Client: The target is autophagy-related protein 27 (ATG27) from Vanderwaltozyma polyspora: LKCANNRVLRKYHIDKHSAKKSVARDTPPSKTTEKWYVNPCEEHPADDIYDGCDKSDDICGIVMVDLPVFNKDPFVIKRIEATDMASFTATEESNALVLRYTGISWGQNMVAANIRYFCDKNSNEDEITSSIWANNDISIIIKGPSGCKK

The starting antibody Fv, numbered sequentially along each chain, is: VH: QVQLVQSGAEVKKPGSSVKVSCKASGYTFTDYWMNWVRQAPGQGLEWIGIIYPGDSDTRYNAKFQGRVTITVDKSTTTAYMELSSLRSEDTAVYFCARLEFEGWYEAFDIWGQGTTVTVSS VL: DIQMTQSPSSLSASVGDRVTITCKASQSIRSYVAWYQQKPGKAPKFLIYAASSLQSGVPDRFSGSGSGTDFTLTISSLQPEDFATYFCQQYYSYPYTFGQGTKLEIK

Here is the predicted structure of the unmutated complex.
């Protein structure tokens, strides 16, 4: 009852949604694709998750590089997964529900993730609107029903 | 010191009701879920229901839905469980138990001493 | 409802023995398992959360393992105070359900 009994999360519609996004960036001579999957409450895993992610992941990030000059298939250079083994906290900031995950391994480094949910009462789906790296932290912004209080 | 102290043993006739109390002390009563669990003689543990004292959000095991009411009194930091239409198979020790929740883990970390309810004709 | 099935239902052991108690869930519950110890006439005592994490004050001879459907509680060197009934409990979904218990008796 991961989300149902959390003192903060229980107030929100977060238990019914997951979100995915794929972002392409032009990084000559390569192209870089970031794929993100966020499903903190485990109740509605997507059927078609990205290769290298697990349905039980709370957060999965895949960074792929395409080098067309070298005629190679795209390959993964980063994989980030937060599961029930990562520590997390849920807080409220002004107009956002915030999930912070720590203890996420990335090579020799430990990274953190901050997931900010903003309410969009006009949507039936959560949408990832931003994914930004800063100081070994990934910040993800989600708009949709999950950020709305019950 | 965190403590849950329950009301005393009850002897009831079939068809009647029982109301068990659980007085909490040593912590912020409205910050922790309170559960009720029973144990029939020689048997395992059976979850009855849960309440969040902060807003009285309440969930019941479907087996007891319609016969059980769980309530709180915030001014006395006391939880109550009332079971109606008693039958002989309701004879059990009834426990209140606090739910500790941190991150994603849960446990019944503090239990009351138990209240024996005997239903006999 | 998620059924929790313990094995064995009882066992006899001597002080100093290593004891393993198993618990099987009727569906995957990841690591959302707690273990309790109960002595006759007493309330259960919380031992382990998240399948493998020891509660503060629990002796380190107790350990838990497992994920998915199969879980174990191990006591590495049995002590006289460890003779009790042990329960697993899932907190993955409502209703909370307990194993039927494993009674650990002195031999």
């Amino acid at each position: 009852l991961k989300c149902a009994n959390n003192r903060v999360l229980r107030k929100y519609h977060i238990d019914k949604h997951s979100a995915k996004k794929s972002v392409a960036r032009d990084t000559p001579p390569s192209k870089t694709t970031e794929k993100w999957y966020v499903n903190p409450c485990e109740e509605h895993p997507a059927d078609d998750i990205y290769d290298g992610c697990d349905k039980s992941d709370d957060i999965c990030g895949i960074v792929m590089v395409d080098l067309p000059v070298f005629n190679k298939d795209p390959f993964v250079i980063k994989r980030i997964e937060a599961t029930d083994m990562a520590s997390f906290t849920a807080t409220e900031e002004s107009n956002a529900l915030v999930l912070r995950y720590t203890g996420i391994s990335w090579g020799q480094n430990m990274v953190a993730a901050n997931i900010r949910y903003f309410c969009d009462k006009n949507s039936n789906e959560d949408e990832i609107t931003s994914s930004i790296w800063a100081n070994n932290d990934i910040s993800i912004i989600i708009k949709g029903p999950s950020g709305c209080k019950k | 010191q965190v403590q849950l102290v329950q009301s005393g043993a009850e002897v009831k006739k079939p068809g009647s009701s029982v109301k068990v109390s659980c007085k909490a002390s040593g912590y912020t009563f409205t910050d922790y879920w309170m559960n009720w669990v029973r144990q029939a003689p020689g048997q395992g543990l059976e979850w009855i229901g849960i309440i969040y004292p902060g807003d009285s959000d309440t969930r019941y095991n479907a087996k007891f839905q319609g016969r059980v009411t769980i309530t709180v009194d915030k001014s006395t930091t006391t939880a109550y469980m009332e079971l109606s239409s008693l039958r002989s198979e309701d004879t059990a020790v009834y426990f209140c138990a606090r739910l500790e929740f941190e991150g994603w883990y849960e446990a019944f970390d503090i239990w009351g001493q138990g209240t024996t309810v005997t239903v006999s004709s | 409802d998620i059924q929790m099935t313990q094995s064995p239902s009882s066992l006899s052991a001597s002080v100093g023995d290593r004891v393993t108690i198993t618990c099987k869930a009727s569906q995957s519950i990841r690591s959302y398992v707690a273990w309790y110890q109960q002595k006759p006439g007493k309330a259960p005592k919380f031992l382990i959360y998240a399948a493998s994490s020891l509660q503060s004050g629990v002796p380190d001879r107790f350990s838990g393992s497992g994920s998915g459907t199969d879980f174990t509680l191990t006591i590495s060197s049995l002590q006289p105070e460890d003779f009790a009934t042990y329960f697993c409990q899932q907190y993955y979904s409502y209703p909370y359900t307990f194993g039927q218990g494993t009674k650990l008796e002195i031999k």

Consultant: Every structure and binding outcome here is a computed prediction, not a measurement.

Client: True or false: VH Phe101Tyr/Glu102Thr would cost the antibody some binding.

Consultant: True, predicted binding falls. In the parent, the best design so far, CDR-H3 Phe101 rests against target Lys2, Asn5 and Asn6, while VH Glu102 has no lasting contact. The candidate has no reliable pose, so neither change can be singled out, and both are dropped.

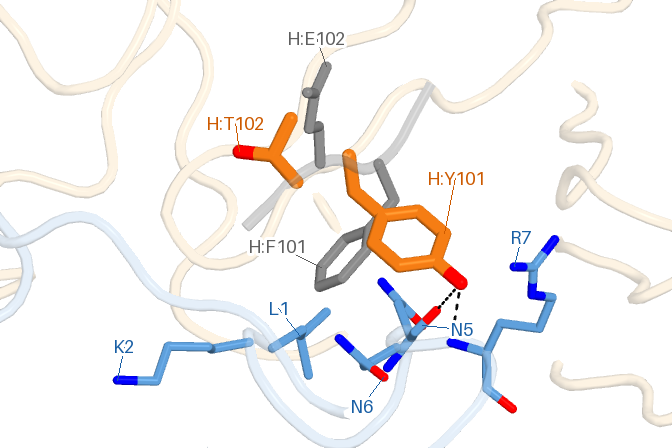
VH Phe101Tyr/Glu102Thr, with old side chains gray, new ones orange, and target Leu1, Lys2, Asn5, Asn6 and Arg7 blue. Dashes in these pictures mark polar contacts in a single prediction; the description keeps to bonds found in a majority of the models.

Client: Does VH Asp57Trp improve recognition of the target?

Consultant: No, modelled recognition worsens. Asp57 in CDR-H2 forms a salt bridge with target Arg10. The candidate's placement is uncertain, but trading a compact negative group for a bulky neutral ring probably sacrifices that attraction. The aspartate stays.

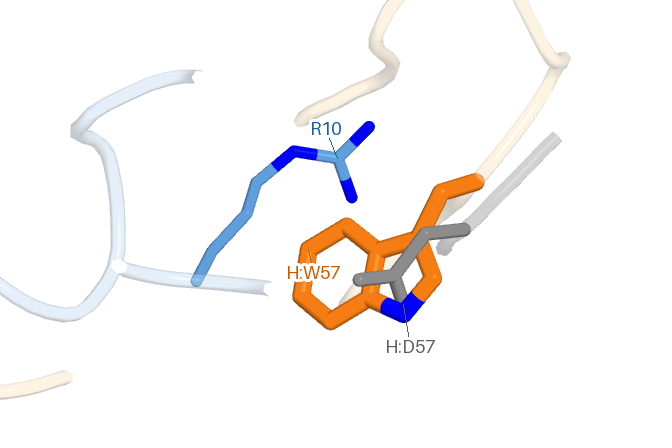
VH Asp57Trp beside target Arg10.

Client: Is binding lower or higher after VH Glu102Thr/VL Ser53Tyr?

Consultant: Lower, by prediction, so the parent stands. Neither original residue steadily touches the target, and the new pose is unreliable, so the contacts offer no explanation. VH Glu102Thr now appears in two losing candidates, though never alone.

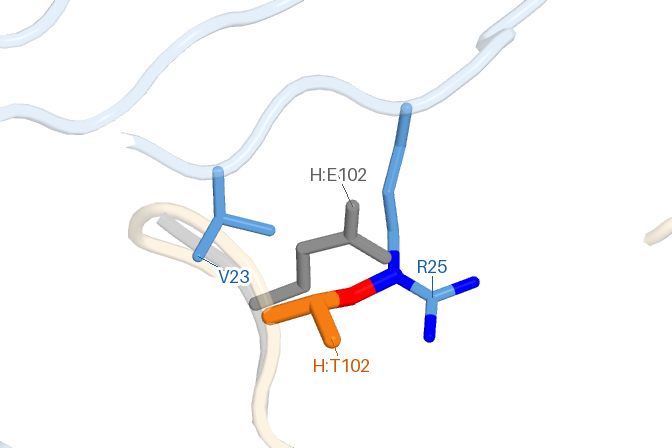
VH Glu102Thr near target Val23 and Arg25, with the parent overlaid on the candidate's pose.

Client: True or false: VH Asp31Glu/VL Ser31Tyr would weaken binding.

Consultant: True, binding is predicted to weaken, and neither change is kept. VH Asp31 hydrogen-bonds to target Arg7 through its backbone, which glutamate could also do. VL Ser31 only grazes target Asp84. A tyrosine might crowd that spot, but there is no trustworthy pose to confirm it.

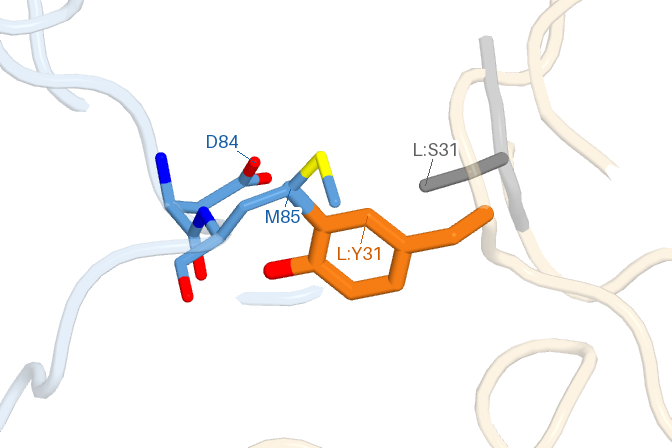
VL Ser31Tyr beside target Asp84 and Met85.

Client: Does VL Tyr92Lys confer better recognition?

Consultant: Yes, predicted recognition improves. This CDR-L3 position keeps its backbone-to-backbone hydrogen bond with target Leu1, and the lysine adds a salt bridge to target Glu42. Pairing opposite charges while preserving the main-chain bond likely explains the gain. This becomes the parent.

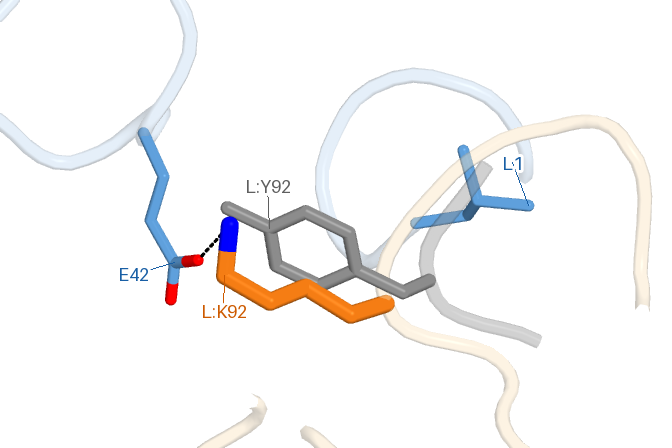
VL Tyr92Lys with target Leu1 and Glu42.

Client: Is binding lower or higher after VH Asp31Glu/Tyr105Lys with VL Lys92Tyr?

Consultant: Lower in the model. VH Glu31 keeps the backbone bond to target Arg7, but VH Lys105 loses the tyrosine's hydrogen bond to the backbone of target Asp84. VL Tyr92 gives up the salt bridge and backbone bond, merely brushing target Glu42 and Leu1. VH Trp104 also leaves target Tyr101. Any of these losses could matter, and the parent stays.

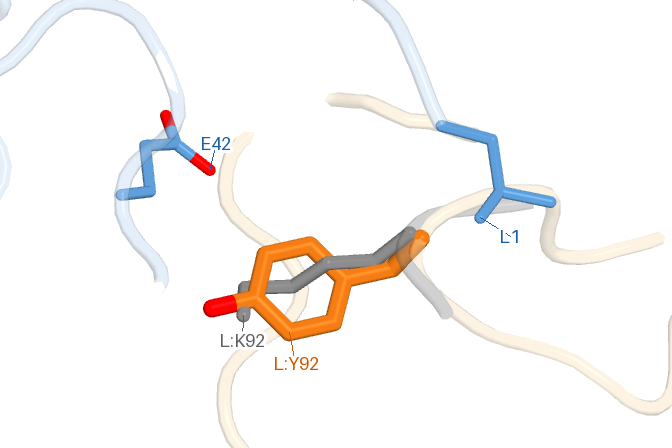
VL Lys92Tyr with target Leu1 and Glu42.

Client: True or false: VH Glu106His would cost some binding.

Consultant: True, and the predicted loss is large. Glu106 in CDR-H3 lies against target Asn5 and hydrogen-bonds to it; with histidine, no dependable pose emerges. A carboxylate is a good acceptor for an asparagine amide, and histidine probably cannot reproduce its geometry or charge. The glutamate remains.

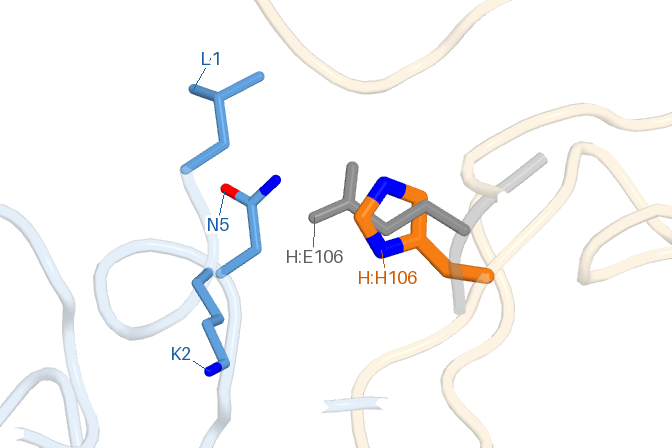
VH Glu106His with target Leu1, Lys2 and Asn5.

Client: Does VH Phe101Met/VL Lys92Tyr improve recognition?

Consultant: Yes, computed recognition improves slightly. Flexible VH Met101 covers target Asn5 and Asn6 as the phenylalanine does. VL Tyr92 retains the backbone bond to target Leu1 but gives up the bridge to Glu42. Methionine may fit a little better, though the contacts do not explain the gain. Both changes carry forward.

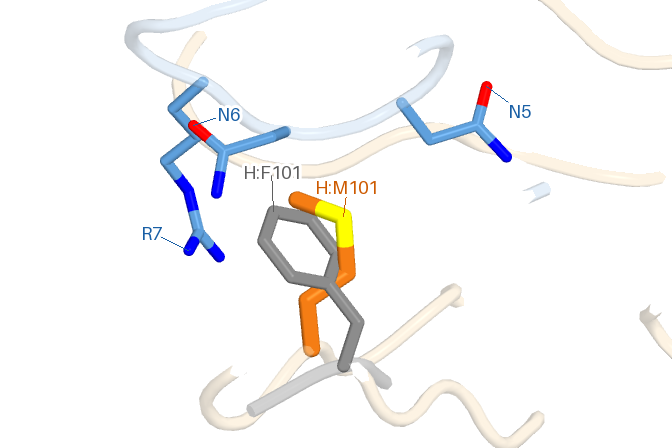
VH Phe101Met beside target Asn5, Asn6 and Arg7.

Client: Is binding lower or higher after VH Tyr52Asp/Gly103Ile with VL Tyr92Leu/Ser93Phe/Tyr96Leu?

Consultant: Far lower, by prediction, so none is kept. In the parent, VH Tyr52 leans on target Arg10, and VL Tyr96 touches target Leu1 and hydrogen-bonds to Asn5. VL Tyr92 bonds through its backbone, while VH Gly103 and VL Ser93 make only glancing contact. Removing the rings at VH 52 and VL 96 plausibly hurts, but five changes and an uncertain pose leave the cause open.

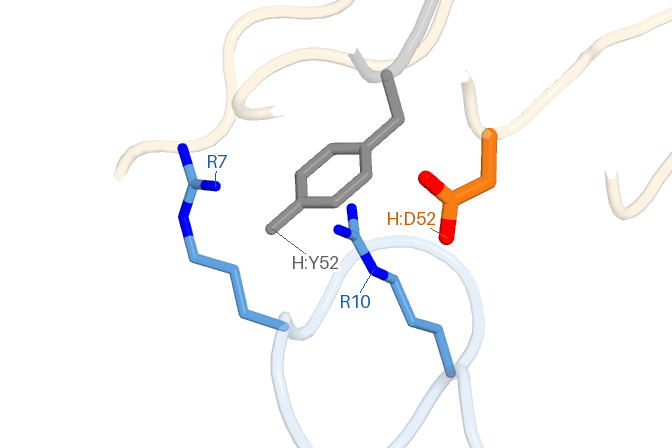
VH Tyr52Asp with target Arg7 and Arg10.

Client: True or false: VH Met101Phe with VL Val33Leu/Ala34Asn would reduce binding.

Consultant: False; predicted binding is about the same. VH position 101 shifts from target Asn5 and Asn6 to Asn6 and Arg7. The CDR-L1 positions have no steady target contact before or after. New hydrogen bonds, from the VH Gly103 backbone to target Asn6 and from VH Trp104 to target Asp58, bring no net advantage, and the parent stands.

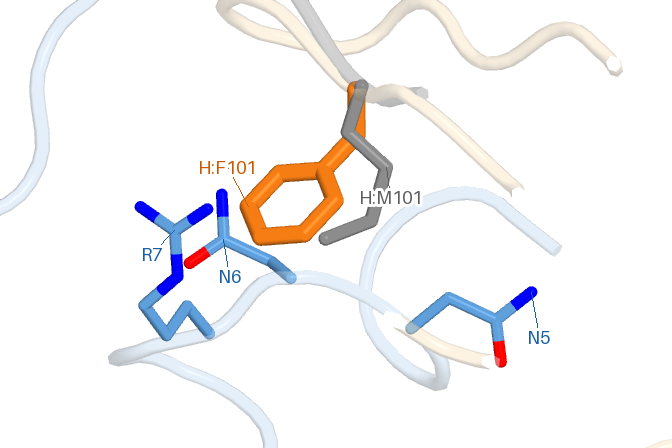
VH Met101Phe beside target Asn5, Asn6 and Arg7.

Client: Does VH Glu100Tyr/Met101Phe with VL Ser31Thr improve recognition?

Consultant: No, modelled recognition is far worse, and the changes are discarded. In the parent, VH Glu100 just reaches target Arg7 and VL Ser31 skims target Met85; the candidate cannot be placed reliably. Phenylalanine at VH 101 is tolerated in other designs, so suspicion falls on the other two changes, despite those faint contacts.

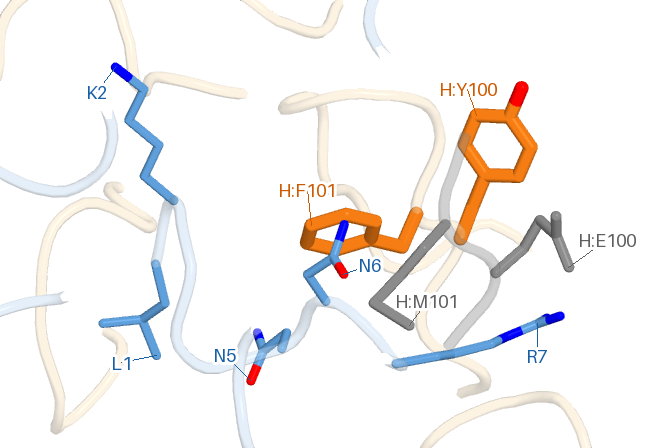
VH Glu100Tyr/Met101Phe with target Leu1, Lys2, Asn5, Asn6 and Arg7.

Client: Is binding lower or higher after VH Met101His/VL Tyr92Lys?

Consultant: Neither; it is predicted to be essentially the same. VH His101 still covers target Asn5 and Asn6, hydrogen-bonds to the backbone of target Lys2, and bonds to target Arg7 through its own backbone. VL Lys92, however, loses the bond to target Leu1 and this time forms no bridge to Glu42. The effects may cancel, and the parent stays.

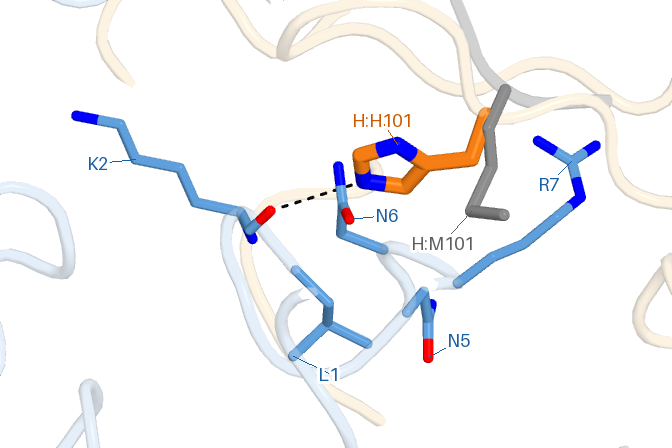
VH Met101His with target Leu1, Lys2, Asn5, Asn6 and Arg7.

Client: True or false: VH Tyr32Gln/Ile50Thr/Trp104Lys with VL Tyr94Asn/Tyr96Phe would cost binding.

Consultant: True, predicted binding drops sharply, and nothing carries forward. The parent's VH Trp104 nestles among target Lys2, Cys3, Leu9, Asp84, Phe88 and Tyr101, a partly aromatic patch that probably suits lysine poorly. Both VL tyrosines touch target Leu1 and hydrogen-bond to Asn5, and the changes remove their hydroxyls. VH Tyr32 rests on target Arg7, while VH Ile50 hardly meets target Asn5. Without a credible new pose, the blame cannot be divided.

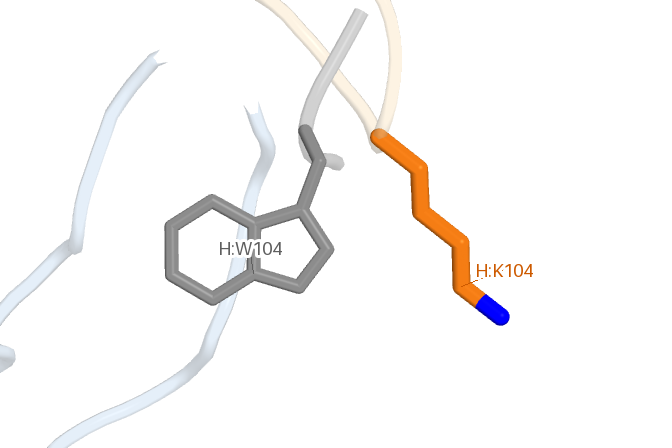
VH Trp104Lys, with the parent overlaid on the candidate's pose and no target residue near enough to draw.

Client: Does VH Tyr52Trp/Met101Phe with VL Val33Leu/Ala34Asn/Ala50Lys confer better recognition?

Consultant: Yes, slightly, in the prediction. VH Trp52 keeps a ring against target Arg10, and VH Phe101 holds target Asn5 but not Asn6. Unlike alanine, Lys50 in CDR-L2 reaches target Asp84 and bonds to its backbone; VL 33 and 34 still make no steady contact. Elsewhere, VH Arg59 bonds to the backbone of target Ala4, VH Trp104 trades target Cys3 and Leu9 for Asp58 and Thr83, and VL Tyr32 leaves target Lys2.

Since the other three changes are neutral together on this parent, VH Tyr52Trp, VL Ala50Lys or both probably supply the gain. All five carry forward.

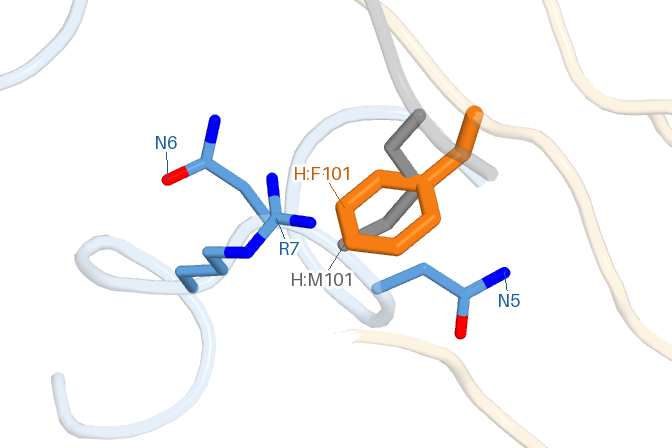
VH Met101Phe with target Asn5, Asn6 and Arg7.

Client: Is binding lower or higher after VH Ile50Gln/Tyr105Thr?

Consultant: Higher, by prediction, making this the parent. VH position 50 only brushes target Asn5 with either side chain, and VH 105 has no stable contact either way. VH Leu99 settles onto target Asn5, while VL Arg30 loses its hold on target Ser56. These shifts do not clearly account for the improvement.

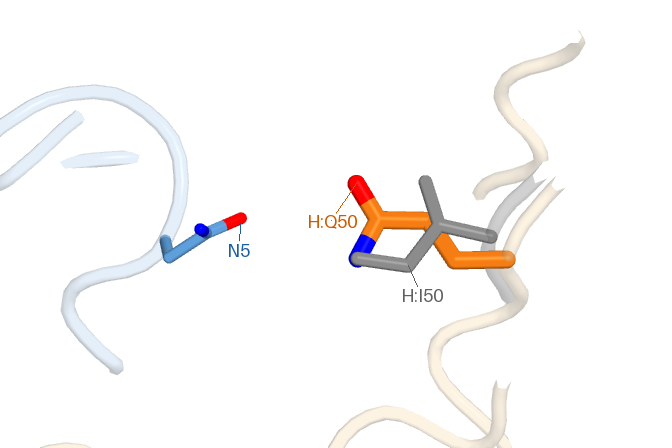
VH Ile50Gln beside target Asn5.

Client: True or false: VH Phe101Val/Trp104Phe/Ala107Tyr/Ile110Tyr would weaken binding.

Consultant: False; it gains predicted binding and becomes the parent. VH Val101 keeps target Asn5 while releasing Asn6 and Arg7. VH Phe104 retains target Lys2, Asp84, Phe88 and Tyr101, but loses Asp58, Thr83 and a hydrogen bond to the Ala86 backbone. VH 107 and 110 remain without steady contact.

Elsewhere, VH Gln50 now hydrogen-bonds to target Asn5, and VL Tyr32 returns to target Lys2, which the like-charged VL Arg30 also approaches. VH Arg59 loses its bond to target Ala4, and VL Lys50 no longer presses against target Asp84. Smaller side chains may let CDR-H3 seat better, but no single change can take the credit.

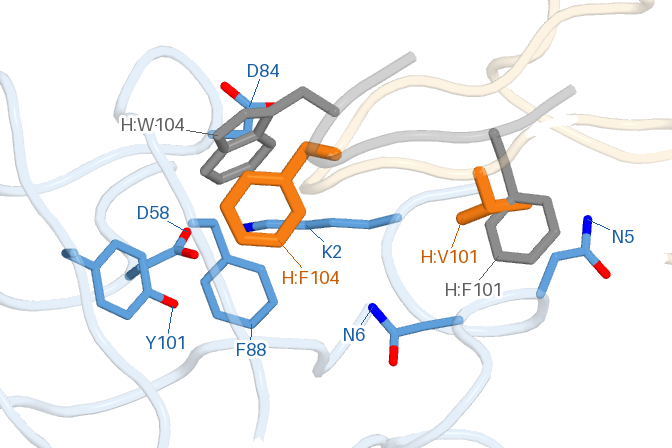
VH Phe101Val/Trp104Phe with target Lys2, Asn5, Asn6, Asp58, Asp84, Phe88 and Tyr101.

Client: Does VH Glu106Ile/VL Tyr91Ile improve recognition?

Consultant: No, predicted recognition worsens greatly, so the parent stays. VH Ile106 touches target Asn5 but cannot replace the glutamate's hydrogen bond, and VL Ile91 loses the backbone bond to target Leu1. VH Gln50 also releases target Asn5, and VH Trp33 exchanges its packing and its bond to that residue's backbone for a different hydrogen bond. VL Ser31 gains contact with target Met85. Alongside VH Glu106His, this suggests the glutamate matters, although the VL change may contribute.

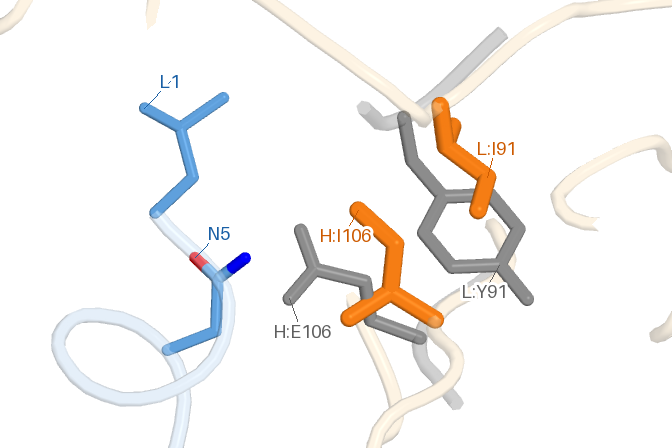
VH Glu106Ile/VL Tyr91Ile with target Leu1 and Asn5.

Client: Is binding lower or higher after VL Arg30Asn?

Consultant: Slightly lower in the model. Arg30 in CDR-L1 sits near positively charged target Lys2 but forms a salt bridge with target Asp84. Asparagine removes both interactions and hydrogen-bonds to target Glu42, while VH Tyr32 and the VH Val101 backbone pick up target Arg7. The bridge seems to be worth a little more than these gains, and arginine stays.

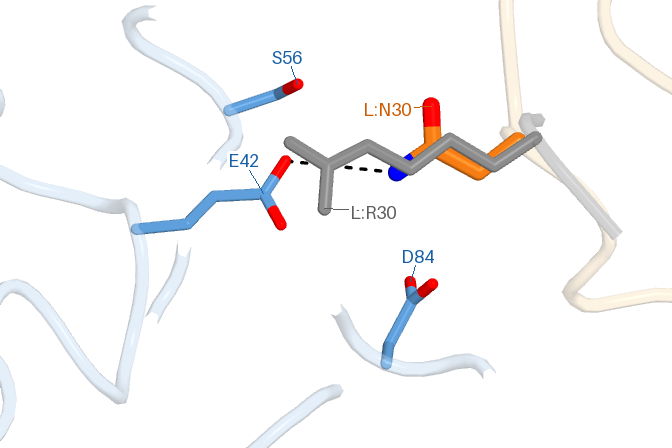
VL Arg30Asn with target Glu42, Ser56 and Asp84.

Client: Which design is best overall?

Consultant: The current parent, predicted to bind far better than the start, with a confidently modelled interface. It carries VH Ile50Gln/Tyr52Trp/Phe101Val/Trp104Phe/Tyr105Thr/Ala107Tyr/Ile110Tyr and VL Val33Leu/Ala34Asn/Ala50Lys.

Its sequence is: VH: QVQLVQSGAEVKKPGSSVKVSCKASGYTFTDYWMNWVRQAPGQGLEWIGQIWPGDSDTRYNAKFQGRVTITVDKSTTTAYMELSSLRSEDTAVYFCARLEVEGFTEYFDYWGQGTTVTVSS VL: DIQMTQSPSSLSASVGDRVTITCKASQSIRSYLNWYQQKPGKAPKFLIYKASSLQSGVPDRFSGSGSGTDFTLTISSLQPEDFATYFCQQYYSYPYTFGQGTKLEIK

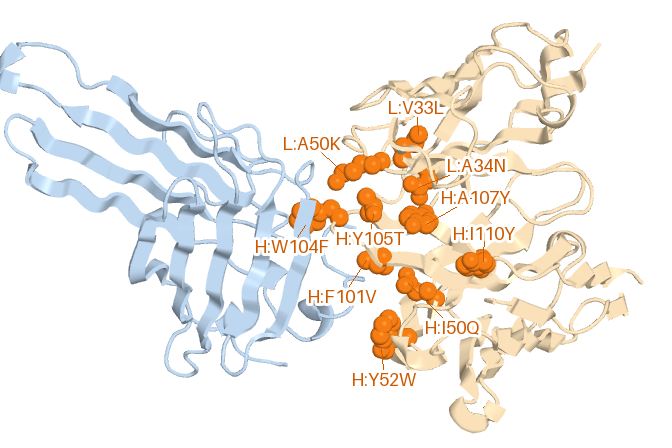
The whole final complex, target pale blue and binder pale orange, with side chains that differ from the start as orange spheres.

Client: What does this target want from a binder?

Consultant: The predictions favor surrounding target Asn5 with hydrogen-bond partners: VH Glu106, which has the clearest support, plus VH Trp33 and Gln50 and VL Tyr94 and Tyr96. VH Leu99 and Val101 add nonpolar packing, though position 101 accepts several shapes. The backbones of VL 91 and 92 hold target Leu1.

For target Arg10, they favor acidic VH Asp55 and Asp57 beside an aromatic ring at VH 52. Target Phe88 and Tyr101 suit an aromatic at VH 104, and target Asp84 suits VL Arg30, Tyr32 and Lys50.

They argue against replacing VH Glu106 or Asp57 and, more mildly, VL Arg30. Stripping rings or hydroxyls from the aromatics at VH 52, VH 104, VL 94 and VL 96 calls for care: VH 52 and 104 accept other rings, but candidates that remove a ring at these sites fare far worse, although always with other changes alongside. Extra contacts alone do not ensure better predicted binding.